# Changing a nanobody against a DUF2524 protein

The target, a DUF2524 domain-containing protein from Bacillales, offers a helical surface where acidic, basic and amide side chains lie among hydrophobic ones. A binder has to cover the greasy patches while compensating any polar group it takes away from water.

Target sequence: MATRQSVEDCMNRCEDAILYANEQLDEALRQGFYQDAEFSEAQADLEQAVMELEKLKDSSNAQQREQLDRTRLKVQQLQNQMILQNQERPPYGTMM

Starting nanobody (VHH): EVQLVESGGGVVQPGGSLRLSCAASGFTFSSYDMSWVRQAPGKGPEWVSSILAIRGLTLYADSVKGRFTISRDNSKNTLYLQMNSLRPEDTALYYCAKETGGLFGTLDYSSQGTLVTVSS

In silico complex, binder last:
Amino acid sequence: MATRQSVEDCMNRCEDAILYANEQLDEALRQGFYQDAEFSEAQADLEQAVMELEKLKDSSNAQQREQLDRTRLKVQQLQNQMILQNQERPPYGTMM
Amino acid sequence: EVQLVESGGGVVQPGGSLRLSCAASGFTFSSYDMSWVRQAPGKGPEWVSSILAIRGLTLYADSVKGRFTISRDNSKNTLYLQMNSLRPEDTALYYCAKETGGLFGTLDYSSQGTLVTVSS
């Protein structure tokens, strides 16, 4: 059952995951070098957020679902950016 | 106080284009995700597009992907929607909306909107 508190808690965790992912994207661009552990942790946090959002939707009313759906799309956009950034990773000479 | 004032609506033939503007005041525009929402006569509100404060990422409803482009100018506190290849089903009152409660809040709609009519 999706209570007002459980939706707020999920939204807070999603916000934290998005902000951390954005920080890791900025760090990767700034350094030209990824710290794979932190970048991977941010990706895992976003994945967990998506799973939590989907679980809450099953027990949410229409108004809550709309809010959760928009949030899921935002999380997915960050996931897409991280996938694209990982594919553009410099292979050699810029990792330093 | 938060104010959102839409403009740019009008009557256009199918296949035509319009550019909507939304002038924002009363809040730090650059810090908020912004959205366009439309309401056709006799129907409920339909989310159209959003642009995030973070990284300027854009989101589109499937019904408008490839035809509409959302953008923002933070120096002018203005949100835009470029609508191309317009269809009769795009006829609606268009509202800009501010995301309430940070990244994941509800949408605050303006009270007026701007009317777009697509008819031959």

All structures and binding effects here come from computation rather than measurement. Each candidate is compared with the parent sequence, the best design so far, and its changes are discarded unless stated otherwise. Changed residues are always the binder's, and the partners they touch are the target's.

## I54->H + G105->Q

Q: I54 rests against target N22, and the G105 backbone hydrogen-bonds to R70. Are these changes likely to reinforce the interaction?

A: No, it is likely undermined badly. No reliable binding arrangement emerges. Position 105 may lack room for a side chain, though histidine could also be responsible.

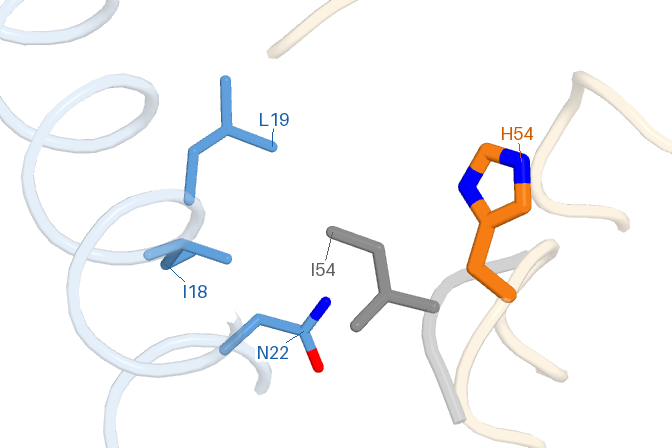
I54->H is laid onto the parent's pose near I18, L19 and N22, with the old side chain gray, the new orange and target residues blue. Here and below, any dashes link polar atoms that lie close in one sampled model; the description keeps to bonds found in a majority of the models.

## D33->T + L57->R + T106->D

Q: D33 forms a salt bridge with target K74, L57 lies against Q77 and Q81, and T106 has no steady partner. Does this candidate bind less or more avidly than the parent sequence?

A: Far less avidly, by prediction. Its placement is uncertain, perhaps because threonine cannot balance K74's charge.

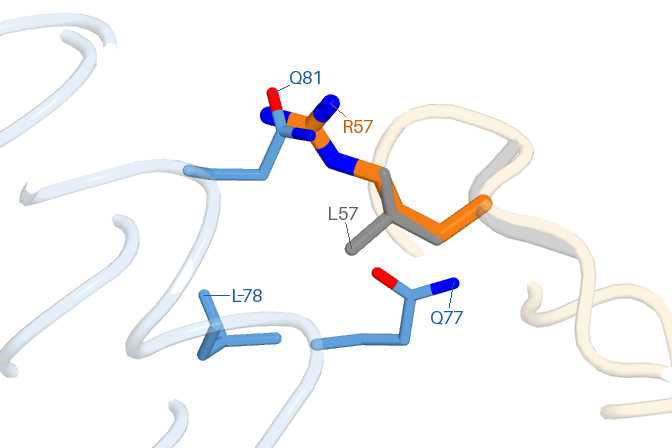
L57->R is overlaid on the parent's pose beside target Q77, L78 and Q81.

## L52->V + R55->A

Q: L52 touches target K74, while R55 hydrogen-bonds to N22, leans on L25 and pairs with D26. Is binding up, down or flat after these changes?

A: Sharply down in the model, with no dependable complex. Shortening both side chains probably sacrifices packing along with arginine's polar bonds.

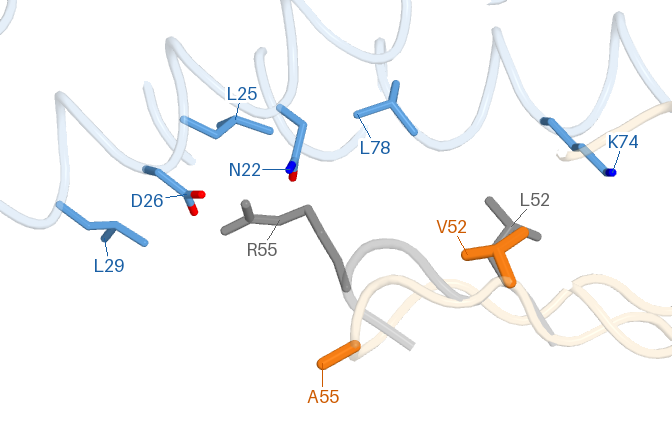
R55->A + L52->V is overlaid on the parent's pose near target N22, D26 and K74.

## Y32->I + F104->Y

Q: Y32 has no steady partner. F104 nestles among target M11, I18, T71 and K74, with a backbone hydrogen bond to Q67. Can I order this candidate without worrying about losing binding?

A: Yes, predicted binding improves greatly, and this becomes the parent sequence. Y104 keeps only the Q67 bond as a steady contact, so the contacts do not explain the gain, and neither change can claim it alone.

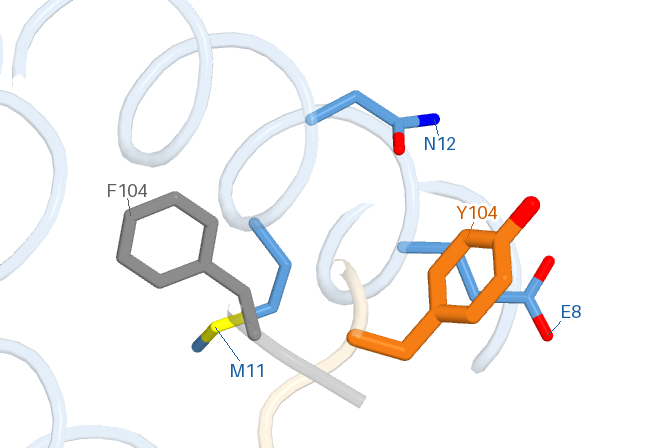
F104->Y appears near target E8, M11 and N12, with the old binder laid onto the new pose.

## G102->I + Y104->F + G105->P

Q: G102 grazes target E15, while Y104 and G105 make backbone hydrogen bonds to Q67 and R70. Is the interaction likely to be reinforced?

A: No, likely undermined severely. I102 gains a backbone bond to K74, F104 touches M11 and P105 touches R70, but both earlier bonds vanish, as does binder L107's contact with R70. Rigid proline may distort the loop.

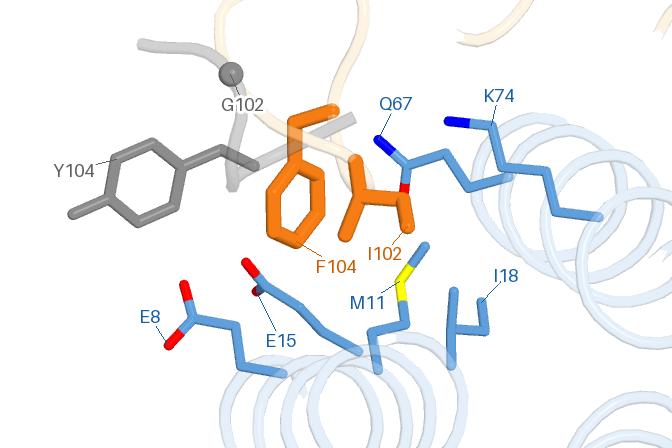
Y104->F + G102->I appears in the new pose near target M11, E15, Q67 and K74.

## A53->S + G102->S

Q: A53 has no steady partner, and G102 only brushes target E15. Is binding less or more avid with two serines?

A: Less avid, the model says. The serines add no contacts, and binder L107 loses its packing against R70, possibly through a shift in the loop.

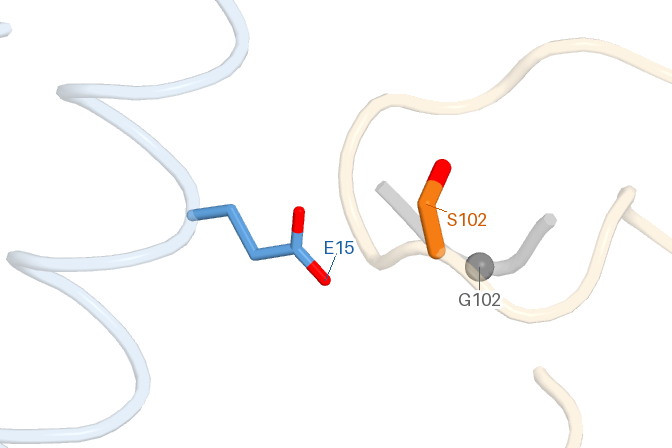
G102->S is shown beside target E15.

## S50->K + L57->I + T58->A

Q: S50 skims target R70, L57 meets Q77 and Q81, and T58 has a backbone hydrogen bond to Q77. Does binding go up, down or flat?

A: Predicted binding goes far down, and the binder finds no convincing position. Lysine near R70 and K74 may be repelled by their positive charges.

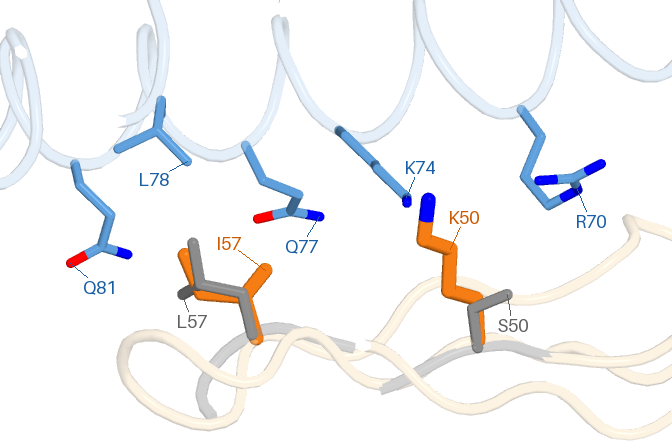
L57->I + S50->K is overlaid on the parent's pose near target R70, K74 and Q77.

## D33->Q + S50->Q + L57->Q

Q: D33 pairs with target K74, S50 just reaches R70, and L57 covers Q77 and Q81. Can I order three glutamines without risking binding?

A: No, binding likely drops steeply. The complex is unresolved, plausibly because glutamine supplies neither aspartate's charge nor leucine's hydrophobic surface.

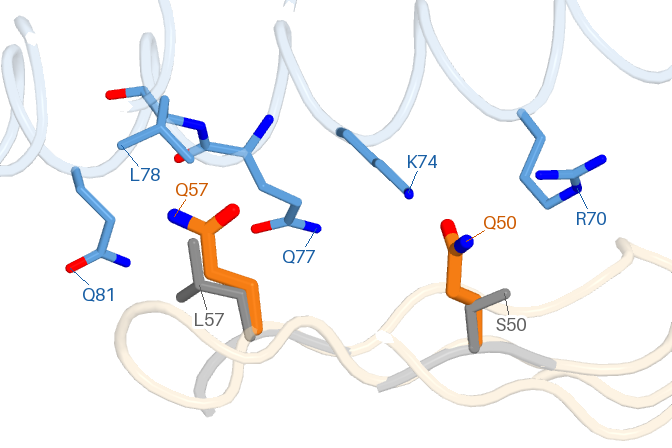
L57->Q + S50->Q is overlaid on the parent's pose near target R70, Q77 and Q81.

## L52->K + R55->V + T58->H

Q: L52 rests on target K74, R55 engages N22, L25 and D26, and T58 bonds to Q77. Should these changes reinforce the interaction?

A: No, they likely weaken it greatly, leaving no trustworthy arrangement. Lysine may repel K74, and valine cannot form a salt bridge with D26.

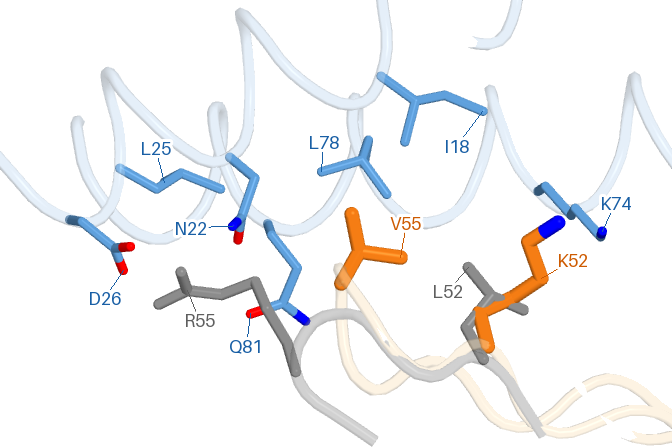
R55->V + L52->K is overlaid on the parent's pose near target N22, D26 and K74.

## G102->N + L103->H + Y104->T

Q: G102 brushes target E15, L103 grazes M11, N12 and E15, and Y104 bonds to Q67. Would this candidate bind less or more avidly?

A: Less avidly, as computed. N102 and H103 make only glancing contacts, while T104 keeps the backbone bond and touches M11. Binder L57 gains L78, but binder E99 and L107 both lose their hold on R70, which may outweigh the additions.

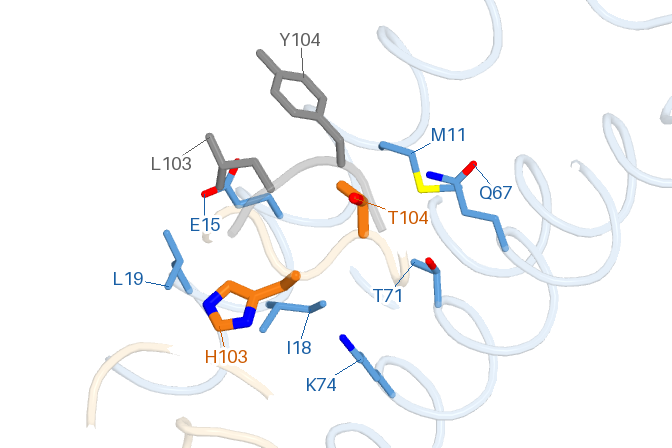
Y104->T + L103->H is shown with target M11, E15, I18 and Q67.

## A53->S + T100->S + G102->S

Q: A53 and T100 lack steady partners, and G102 skims target E15. Up, down or flat for binding?

A: Up, by prediction, and all three changes enter the parent sequence. No new serine steadily touches the target, but in this model binder Y104 lies against M11, E15, I18 and K74, and binder T106 hydrogen-bonds to Q67. The other two changes fared worse without T100->S, so it makes the difference in this combination, perhaps by letting the loop settle differently.

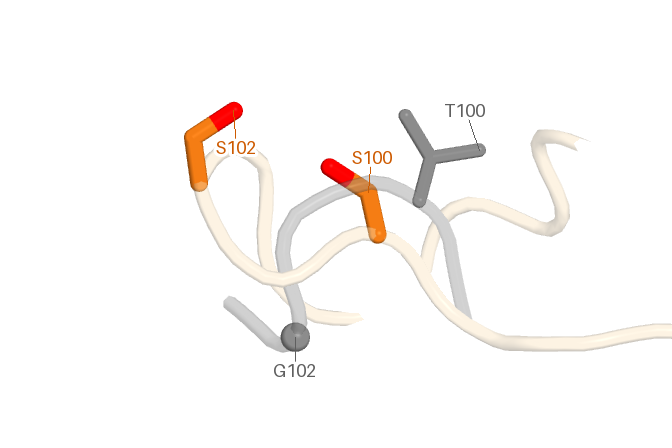
G102->S + T100->S appears in the new pose, with no target residue close enough to draw.

## I54->Y + G105->A

Q: I54 sits against target N22 and L78, and the G105 backbone bonds to R70. Can I order this pair without losing binding?

A: No, binding likely falls heavily, and no clear placement emerges. Both changes add bulk, which may crowd the interface.

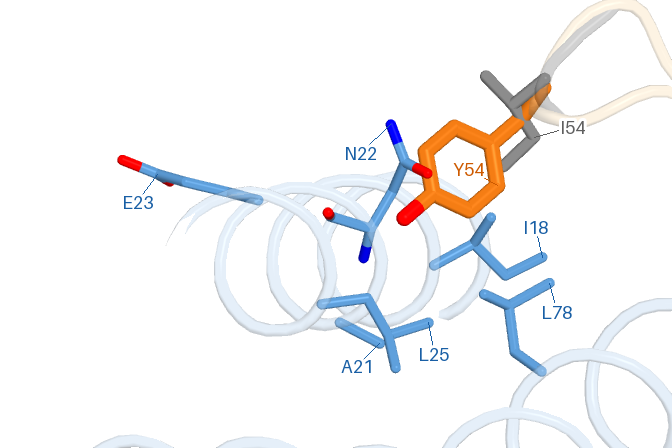
I54->Y is overlaid on the parent's pose near target N22, L25 and L78.

## T58->D + Y104->R + T106->M

Q: T58 bonds to target Q77, Y104 covers M11, E15, I18 and K74, and both Y104 and T106 bond to Q67. Is reinforcement likely?

A: No, the interaction is likely much weaker. D58 keeps its backbone bond, and R104 gains salt bridges to E8 and E15 plus hydrogen bonds to N12 and T71. However, M106 merely rests on Q67, and binder E99 loses its bridge to R70. The new charge pairs may not repay those losses and the missing aromatic ring.

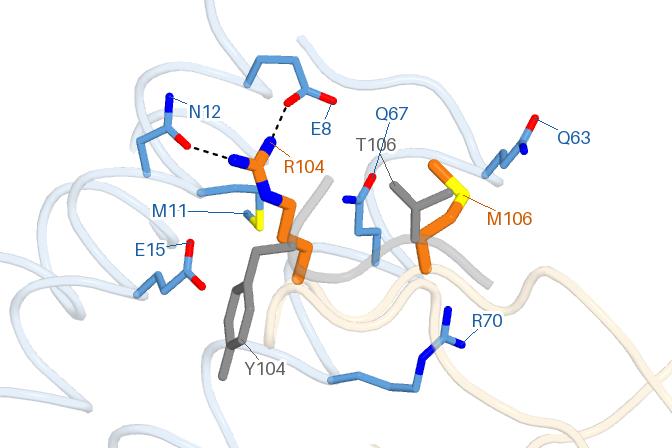
Y104->R + T106->M is shown with target E8, N12, E15 and Q67.

## L103->I + Y104->M + G105->F

Q: L103 grazes target E8, Y104 covers the patch around M11 and I18, and G105 bonds to R70. Does the candidate bind less or more avidly?

A: Much less avidly in the model. I103 has no steady partner and M104 touches only M11. F105 keeps its bond and reaches M11, E15, T71 and K74, possibly displacing the loop, since binder E99 loses its bridge to R70.

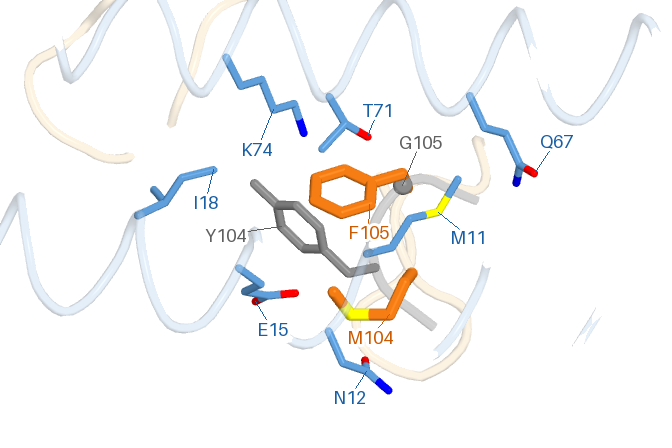
Y104->M + G105->F is shown with target M11, E15, T71 and K74.

## L52->Q + G105->H + T106->Q

Q: L52 leans on target K74, G105 bonds to R70, and T106 bonds to Q67. Is binding up, down or flat?

A: Far down, by prediction, with no settled complex. Lost hydrophobic contact at 52 or crowding at 105 could contribute.

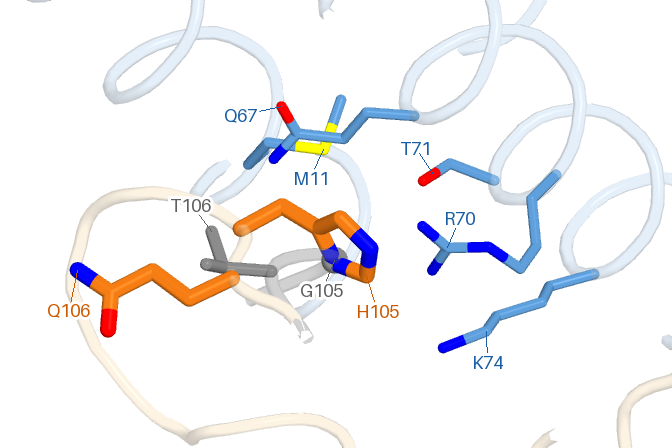
G105->H + T106->Q is overlaid on the parent's pose near target Q67, R70 and T71.

## D33->N + R55->V

Q: D33 pairs with target K74, and R55 pairs with D26 while touching N22 and L25. Can I order these changes and expect to keep binding?

A: No, expect a large drop. The binder cannot be placed reliably, probably because neutral side chains remove both salt bridges.

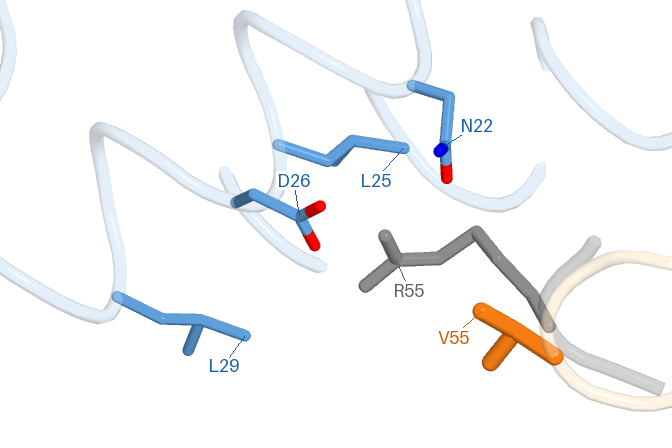
R55->V is overlaid on the parent's pose near target N22, L25 and D26.

## L52->D + Y104->E

Q: L52 touches target K74, while Y104 covers M11, E15, I18 and K74 and bonds to Q67. Are two acids likely to reinforce the interaction?

A: No, they likely undermine it severely. The binder sits differently, with D52 grazing L73 and E104 against the like-charged target E47. Glutamate probably suits the original hydrophobic and acidic patch poorly.

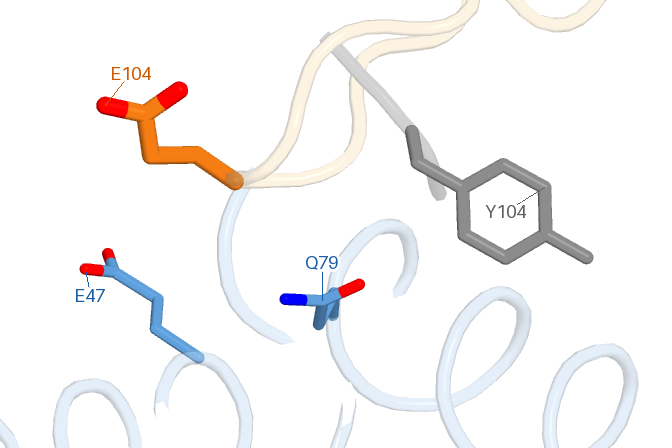
Y104->E appears near target E47 and Q79, with the old binder laid onto the new pose.

## L52->D + L103->H + L107->Y

Q: L52 rests on target K74, L103 brushes E8, and L107 lies along R70. Is binding less or more avid after these changes?

A: Far less avid, as modelled, although H103 hydrogen-bonds to E8 and Y107 to R70. D52 still touches K74, but binder E99 loses its bridge to that lysine and binder I54 leaves L78. The added acid may disturb the existing charge pairing.

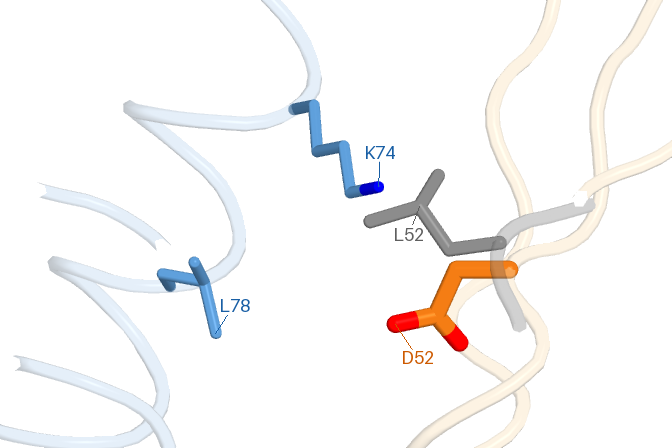
L52->D is shown beside target K74 and L78.

## R55->N + L107->T

Q: R55 engages target N22, L25 and D26, and L107 rests on R70. Up, down or flat for binding?

A: Steeply down, by prediction, with no credible placement. Asparagine lacks arginine's charge and reach, and threonine probably covers R70 less well.

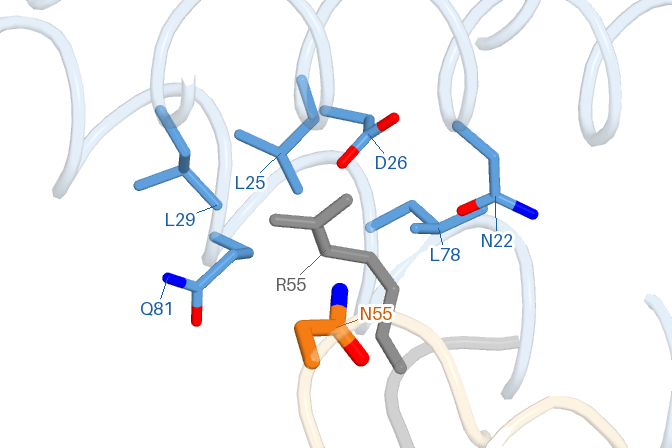
R55->N is overlaid on the parent's pose near target N22, L25 and D26.

## What this target wants

The best design carries Y32->I + A53->S + T100->S + G102->S + F104->Y. Its interface is confidently modelled, and its predicted binding is far better than the starting nanobody's.

Final sequence: EVQLVESGGGVVQPGGSLRLSCAASGFTFSSIDMSWVRQAPGKGPEWVSSILSIRGLTLYADSVKGRFTISRDNSKNTLYLQMNSLRPEDTALYYCAKESGSLYGTLDYSSQGTLVTVSS

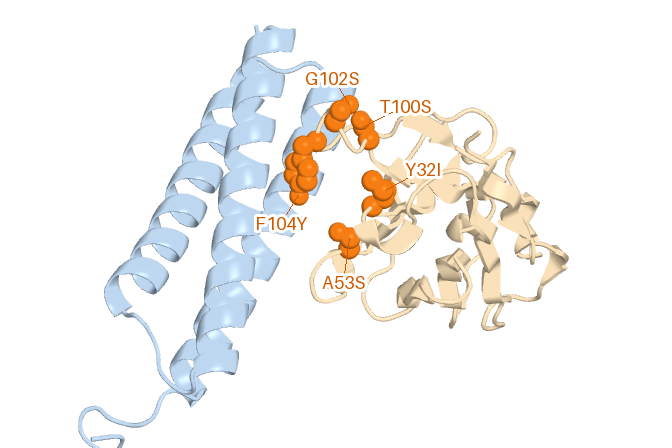
The final complex shows the target in pale blue and the binder in pale orange, with changed side chains as orange spheres.

The predictions favor complementary charges: acids at binder positions 33 and 99 for target K74, with E99 also reaching R70, and arginine at 55 for target D26. Hydrophobic binder residues W47, L52, I54, L57, L59 and L107 cover the surrounding helical surface, while binder T58, Y104, G105 and T106 supply hydrogen bonds to target Q77, Q67 and R70. In the binder's long loop, the favored combination is serine at 100, tyrosine at 104 and glycine at 105.

The predictions disfavor neutralizing binder D33 or R55, adding charge at 50, 52 or 104, enlarging 105, and loosening the hold on target R70, even in exchange for new contacts. Because the changes come in groups, these warnings are firmer for the combinations than for any single position.